The target is a bacterial HNH nuclease domain-containing protein.

Target sequence: MDRTQQIVDGLVATGNWGDRDARLGVRANFHCEYCGRDLLASVDDYKAWQKDHIIPEAAGGTDGEENMAIACSICNFRAKHKWDPRSVCGENASRDALIQAVRNYVANQRTGMLEDVIRFRKIVYAG

Starting minibinder sequence: DAFDDDGDDFWRAIQRSIAQPVLEVLRRARDEARRSGENPRIVDEIDRVLAGGNYTYDDLERLLLKLA

Backbone model:
């Protein structure tokens, strides 16, 4: 039994993982495919585990594994949130090109959110 | 996919790439704090972390929030 299958079987045996989720995890090396965060590095990271439709379902994205990415909840729900990477890559872009477009988008969105937090902290703690 | 080239190096490269806009914000904030004389201990910490070269997005976020 190869190492991939050993990991999948072991995770499924815990009762915490479905087979598909474990396989997607191995494919992503248990990292967020958008920001690179290790999703097994802490309890907070593990609880942030999400599956993202690379092409959003509302825009016709399939539920197939090729259209799924493992992502942390910030990247999935806050930074990317229904953004369709074909807007910069075109309709026929490869999975790798779509993911790289999402990475670029998320980088800018995360910076904006951090700048917001800084601005809010200055207001709250002015004193 | 770069899993065979030491998976840690691949994911570190992604982390560094996504951190570049935050790094630029941090450098500007540190330079301003240095010029104004504010937060000298935090400025020194930022200089040490950036010189070490082995920082994460979370490290940069934490440092920037300390200046805020």
């Amino acid at each position: 039994m190869d190492r991939t299958q050993q990991i999948v079987d072991g995770l499924v045996a815990t009762g915490n993982w479905g087979d598909r989720d474990a396989r997607l995890g191995v494919r992503a090396n248990f990292h967020c495919e958008y920001c690179g965060r290790d999703l097994l590095a802490s309890v907070d990271d593990y609880k942030a585990w999400q599956k993202d439709h690379i092409i959003p379902e509302a825009a016709g994205g399939t539920d197939g594994e090729e259209n799924m990415a493992i992502a942390c909840s910030i990247c999935n729900f806050r930074a990317k949130h229904k953004w369709d990477p074909r807007s910069v890559c075109g309709e026929n872009a490869s999975r790798d090109a779509l993911i790289q477009a999402v990475r670029n988008y998320v980088a800018n969105q995360r910076t904006g959110m951090l700048e917001d937090v800084i601005r809010f902290r200055k207001i709250v703690y002015a004193g | 996919d770069a899993f065979d080239d030491d998976g840690d190096d691949f994911w570190r490269a992604i982390q560094r790439s996504i951190a570049q806009p935050v790094l630029e914000v941090l450098r500007r904030a540190r330079d301003e704090a240095r010029r104004s004389g504010e937060n000298p201990r935090i400025v020194d910490e930022i200089d040490r972390v950036l010189a070490g070269g082995n920082y994460t997005y979370d490290d940069l976020e934490r440092l920037l929030l300390k200046l805020a």

All structures and effects on binding described here are computed, not measured.

## Trial 1

I'd call mutating isoleucine 14 and tyrosine 57 to tryptophan and aspartate 58 to tyrosine a predicted loser. In the parent sequence, helix 1's Ile14 rests against target Cys35, Gly36 and Arg103. On binder helix 3, Tyr57 touches target Arg110 and Asp58 forms a salt bridge with target Arg37. The variant has no reliable pose; added bulk or lost charge may be responsible.

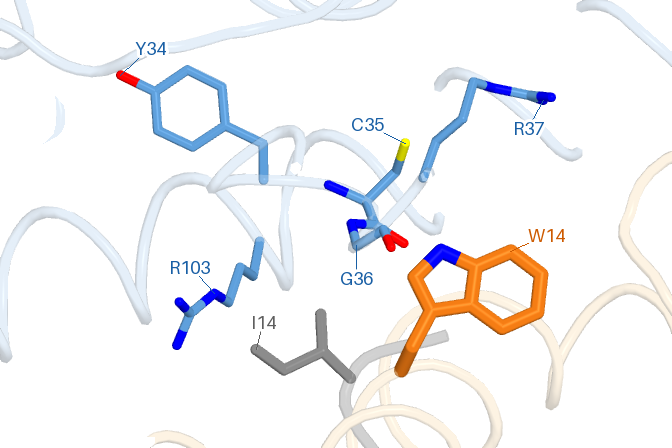
Isoleucine 14 to tryptophan, overlaid on the parent's pose near target Cys35, Gly36 and Arg103, with the old side chain gray, the new orange and the target blue. Each close-up shows one of several predicted models, with close polar atoms joined by dashes; the text follows the consensus of the predictions, so the two can differ.

## Trial 2

Swapped into the parent sequence, proline 21 to glutamine and aspartate 58 to serine greatly impair predicted binding. The binder's Pro21 normally sits against target Ala107 and Thr111. No convincing pose emerges, perhaps because glutamine suits that small patch poorly and serine cannot form the salt bridge.

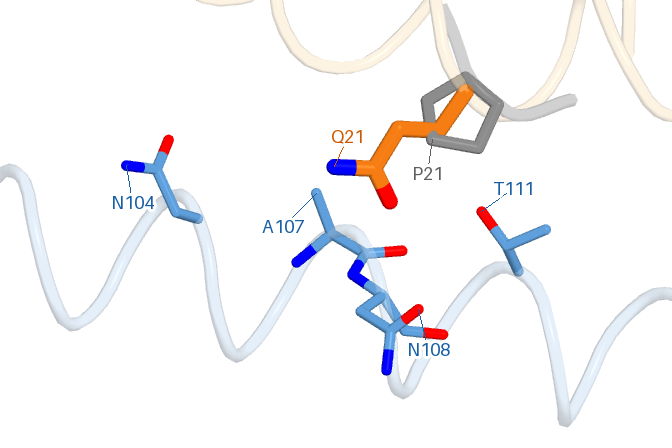
Proline 21 to glutamine beside target Ala107, Asn108 and Thr111.

## Trial 3

If tyrosine 57 goes to valine and aspartate 58 to asparagine, predicted binding falls. Placement is again uncertain. Valine offers less surface to target Arg110, and asparagine keeps aspartate's shape without the charge that attracts target Arg37.

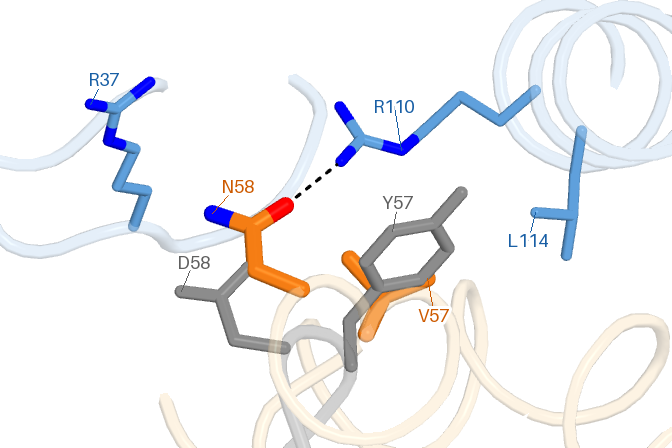
Tyrosine 57 to valine and aspartate 58 to asparagine near target Arg37 and Arg110.

## Trial 4

I'd call serine 17 to glutamine, isoleucine 18 to threonine and tyrosine 57 to phenylalanine a big predicted winner. Where Ser17 had no stable contact, the longer Gln17 hydrogen-bonds to target Gln100 and Asn104. Thr18 gives up isoleucine's contacts with target Val106 and Ala107 but hydrogen-bonds to the Cys35 backbone. Phe57 extends its packing from target Arg110 to Thr111 and Leu114. Any of these could contribute, and all three enter the parent sequence.

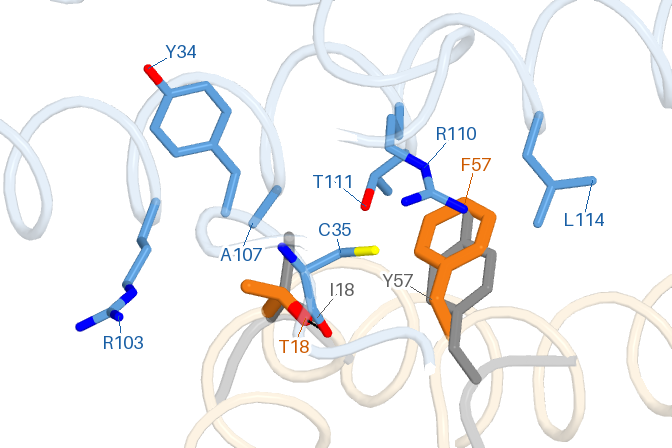
Isoleucine 18 to threonine and tyrosine 57 to phenylalanine with target Cys35, Arg110, Thr111 and Leu114.

## Trial 5

In the new parent sequence, phenylalanine 3 to leucine, isoleucine 14 to glutamine and valine 22 to isoleucine sharply weaken modelled binding. The binder's Phe3 has no steady contact to lose, while Val22 touches target Thr111. Without a dependable pose, I can only suspect that polar glutamine replaces Ile14's hydrophobic packing badly.

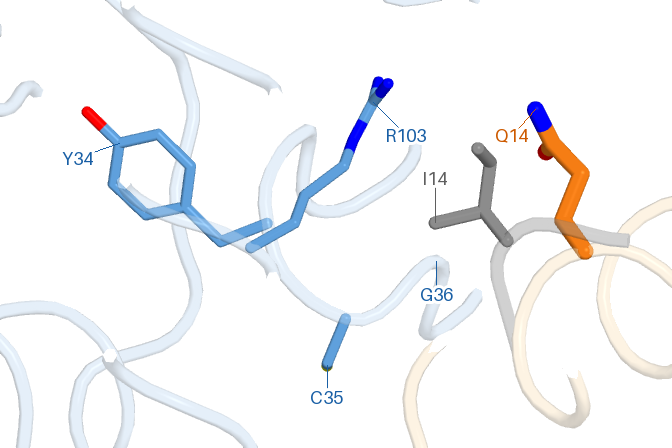
Isoleucine 14 to glutamine, overlaid on the parent's pose near target Cys35, Gly36 and Arg103.

## Trial 6

If we mutate isoleucine 14 to threonine, glutamate 61 to methionine and leucine 64 to tyrosine, expected binding drops steeply. In the parent, Glu61 and Leu64 both touch target Leu114, and Leu64 also meets Ile118. The variant cannot be placed reliably. Polarity at 14 and bulk at 64 are both plausible causes.

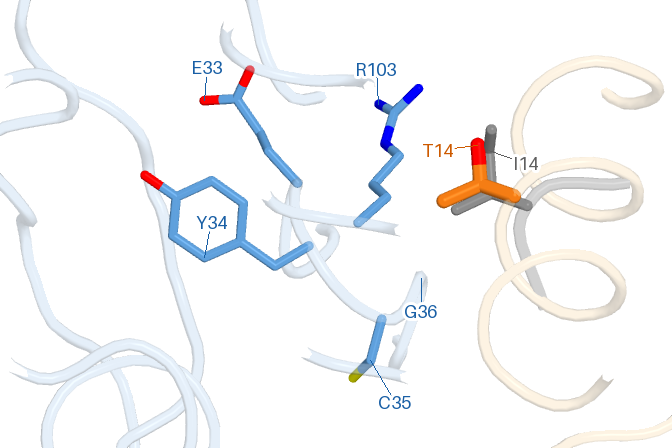
Isoleucine 14 to threonine beside target Cys35, Gly36 and Arg103.

## Trial 7

I'd call tryptophan 11 to phenylalanine, proline 21 to alanine and valine 25 to glutamine a heavy predicted loser. The parent's Trp11 spreads across target Ala28, Asn29, His31, Glu33 and Gly36, and its Val25 touches target Glu115. No clear pose results, possibly because the smaller residues at 11 and 21 cover too little surface.

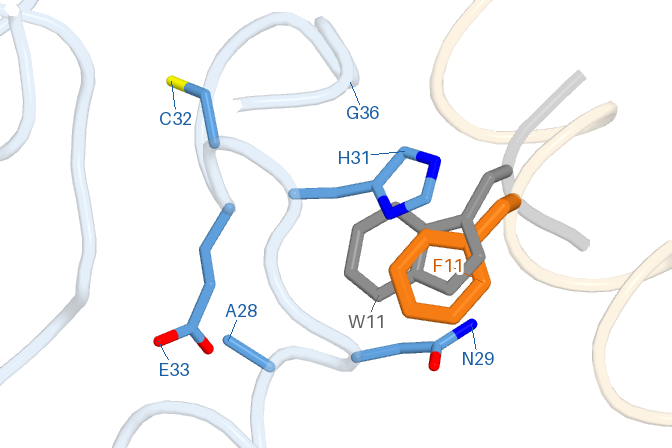
Tryptophan 11 to phenylalanine near target Asn29, His31, Glu33 and Gly36.

## Trial 8

Swapped in together, phenylalanine 3 to leucine, valine 22 to threonine and phenylalanine 57 to isoleucine leave predicted binding about level. Thr22 only grazes target Thr111 and Leu114, and Ile57 keeps just target Arg110. New contacts may compensate: Leu3 reaches target Val26, Glu61 pairs with target Arg110, and Leu65 meets target Val117 and Ile118. The parent sequence stays.

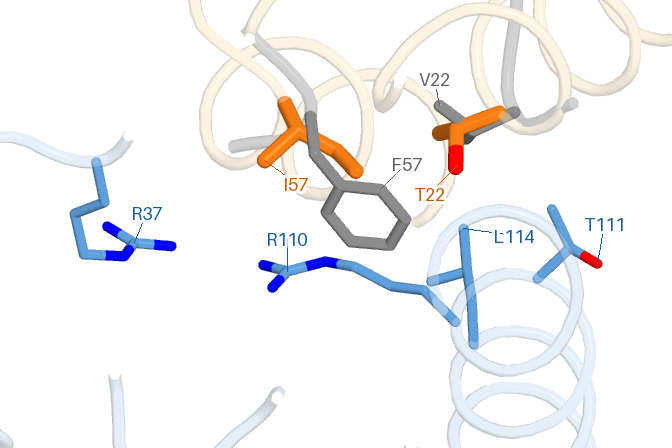
Phenylalanine 57 to isoleucine and valine 22 to threonine near target Arg110, Thr111 and Leu114.

## Trial 9

If phenylalanine 3 becomes leucine, tryptophan 11 phenylalanine and proline 21 arginine, predicted binding goes far down. There is no trustworthy pose to inspect. Since the binder tolerated Leu3 in trial 8, suspicion falls on the smaller ring at 11 and the long, charged side chain at 21.

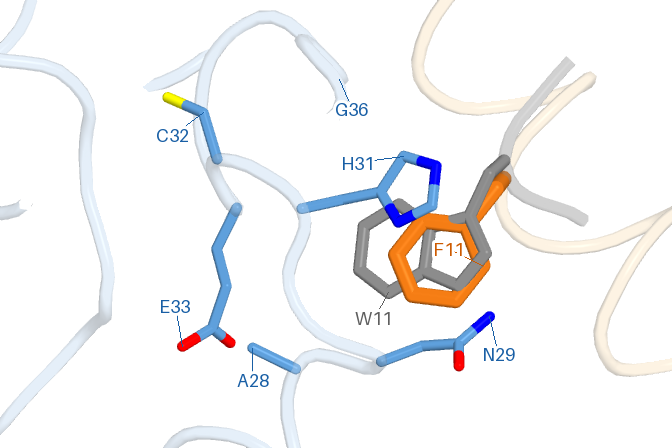
Tryptophan 11 to phenylalanine with target Ala28, Asn29, His31 and Glu33.

## Trial 10

I'd call threonine 18 to glutamate, proline 21 to leucine and leucine 64 to tryptophan a major loser in the prediction. The binder finds no well-defined position. All three contact residues grow, so crowding is plausible, and glutamate cannot donate a hydrogen bond to the target's Cys35 backbone as threonine can.

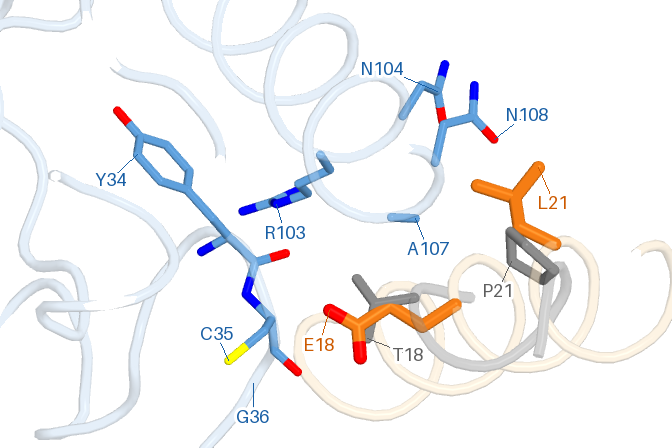
Threonine 18 to glutamate and proline 21 to leucine near target Cys35, Ala107 and Asn108.

## Trial 11

Placed in the parent sequence, tryptophan 11 to methionine, threonine 18 to glutamine and valine 25 to serine strongly impair computed binding. Met11 retains only target His31, and Ser25 hardly reaches target Glu115. Gln18 trades the bond to target Cys35 for hydrogen bonds with Tyr34, Arg103 and Ala107, which apparently cannot offset the lost packing.

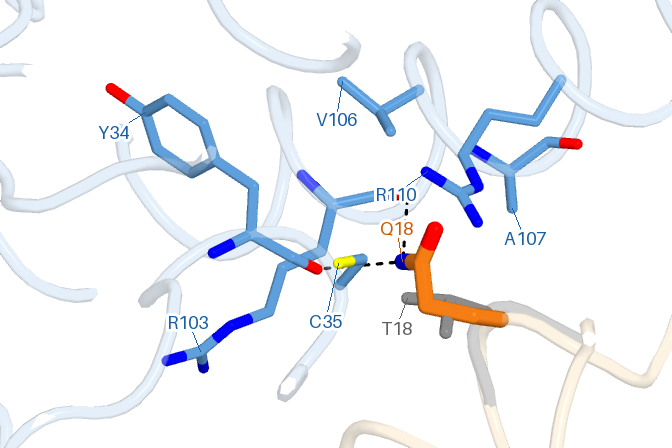
Threonine 18 to glutamine among target Tyr34, Cys35, Arg103 and Ala107.

## Trial 12

If isoleucine 14 goes to valine, lysine 66 to glutamate and alanine 68 to valine, predicted binding rises. Val14 keeps isoleucine's target partners, and the C-terminal Val68 offers target Ile118 more hydrophobic surface than alanine did. Binder position 66 makes no steady contact either way. Nearby, Thr18 gains a hydrogen bond to the target's Tyr34 backbone, and Leu65 a backbone bond with target Arg121. The credit cannot be divided, and all three mutations carry forward.

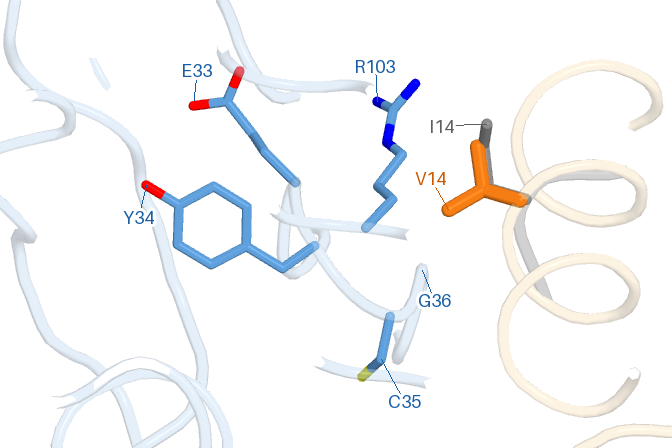
Isoleucine 14 to valine against target Cys35, Gly36 and Arg103.

## Trial 13

I'd call tryptophan 11 to valine, glutamate 38 to valine and arginine 62 to proline a severe predicted loser. Val11 touches only target His31, leaving most of tryptophan's patch uncovered. Binder positions 38 and 62 have no lasting target contact, although proline could disrupt helix 3.

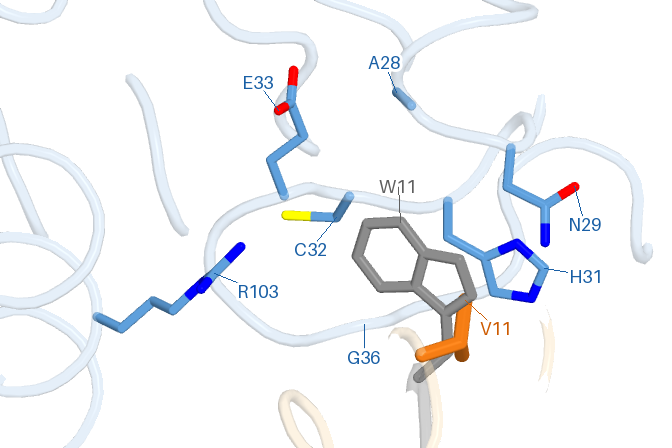
Tryptophan 11 to valine near target Asn29, His31 and Glu33.

## Trial 14

Swapped into the parent sequence, valine 22 to leucine and glycine 52 to serine boost predicted binding. Leu22 keeps the backbone hydrogen bond to target Thr111 and the packing against Leu114, while Phe57 takes up packing against Thr111. Ser52, on binder helix 2, stays off the interface. The contacts do not clearly explain the gain. Both mutations are kept.

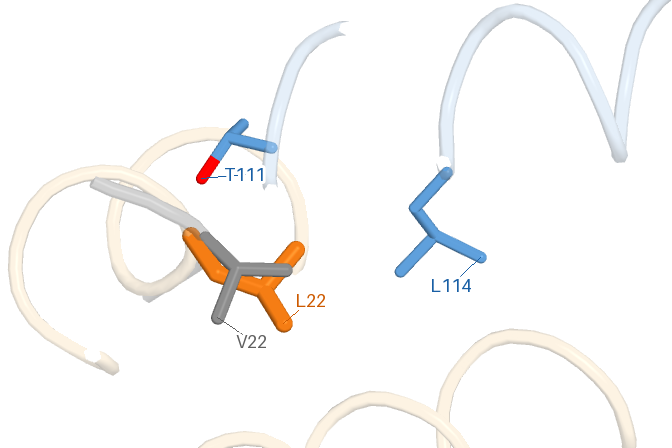
Valine 22 to leucine beside target Thr111 and Leu114.

## Trial 15

If threonine 18 becomes valine, aspartate 58 asparagine and leucine 65 phenylalanine, modelled binding falls sharply. Val18 loses the hydrogen bond to target Cys35, and Asn58 the salt bridge with target Arg37. Phe65 adds packing against target Val117 and Ile118, seemingly too little in exchange. Both lost interactions involve near-identical shapes, suggesting that the hydroxyl, the charge or both matter.

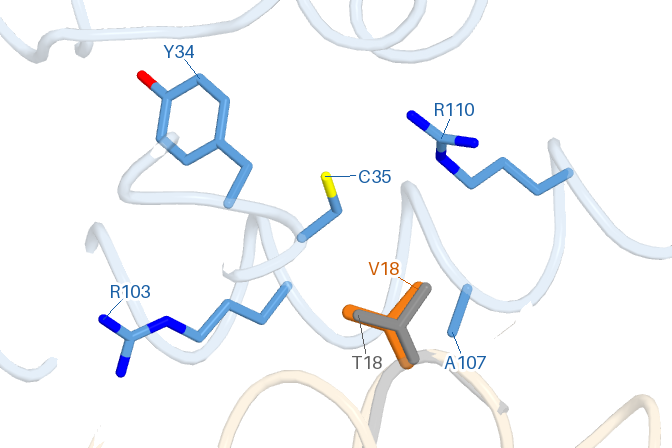
Threonine 18 to valine near target Tyr34, Cys35 and Ala107.

## Trial 16

I'd call glutamate 61 to asparagine, leucine 64 to glutamate and valine 68 to glutamate a large predicted loser. All three positions lose their hold on target Leu114 or Ile118, Glu64 merely brushes target Arg121, and the binder shifts. Short polar or charged side chains probably make poor partners for this hydrophobic stretch of helix.

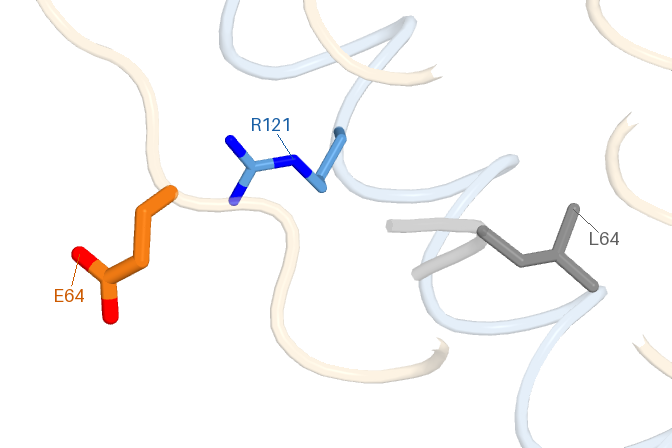
Leucine 64 to glutamate near target Arg121, with the parent overlaid on the new pose.

## Trial 17

Introduced into the parent sequence, aspartate 1 to glycine and tryptophan 11 to valine greatly reduce predicted binding. Binder position 1 has no steady contact before or after, while Val11 again reaches only target His31. Losing the broad indole ring is the likeliest cause.

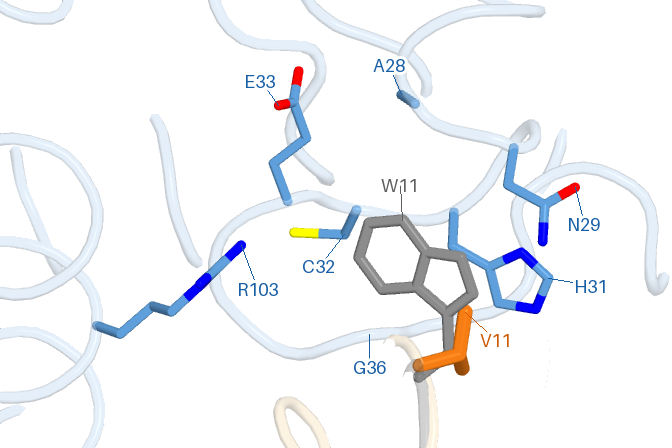
Tryptophan 11 to valine with target Ala28, Asn29, His31, Glu33 and Gly36.

## What the target wants

The best design combines the mutations of trials 4, 12 and 14. It has a confidently modelled interface and is predicted to bind far better than the start.

Final sequence: DAFDDDGDDFWRAVQRQTAQPLLEVLRRARDEARRSGENPRIVDEIDRVLASGNYTFDDLERLLLELV

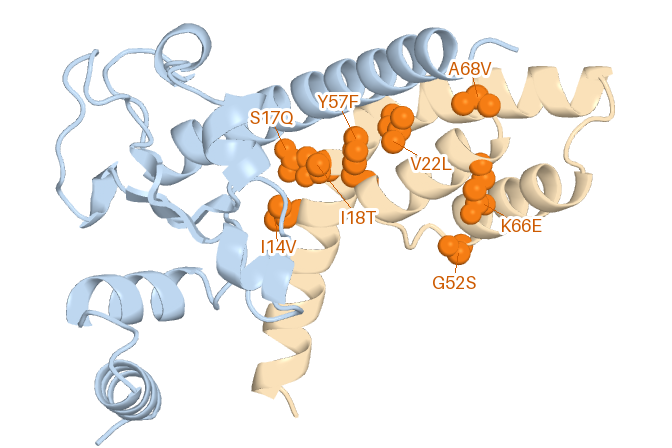
The final complex, with the target pale blue, the binder pale orange and side chains that differ from the start as orange spheres.

Because mutations came in groups, preferences at single positions are inferences. On binder helix 1, the predictions favor tryptophan at 11 to cover the target loop around His31, and a compact hydrophobe at 14. Gln15 and Thr18 hydrogen-bond to that loop's backbone at Gly36 and Cys35. Along the target helix, they favor binder Gln17 reaching Asn104, Pro21 against Ala107 and Thr111, and Leu22 against Leu114.

On binder helix 3 and its tail, the predictions favor phenylalanine at 57 over target Arg110, aspartate at 58 for target Arg37, and aliphatic residues at 64, 65 and 68 along target Leu114 and Ile118. They argue against shrinking Trp11, replacing Pro21, neutralizing Asp58, placing polar or bulky residues at 14, and covering the target's hydrophobic patch with acidic side chains at 64 and 68.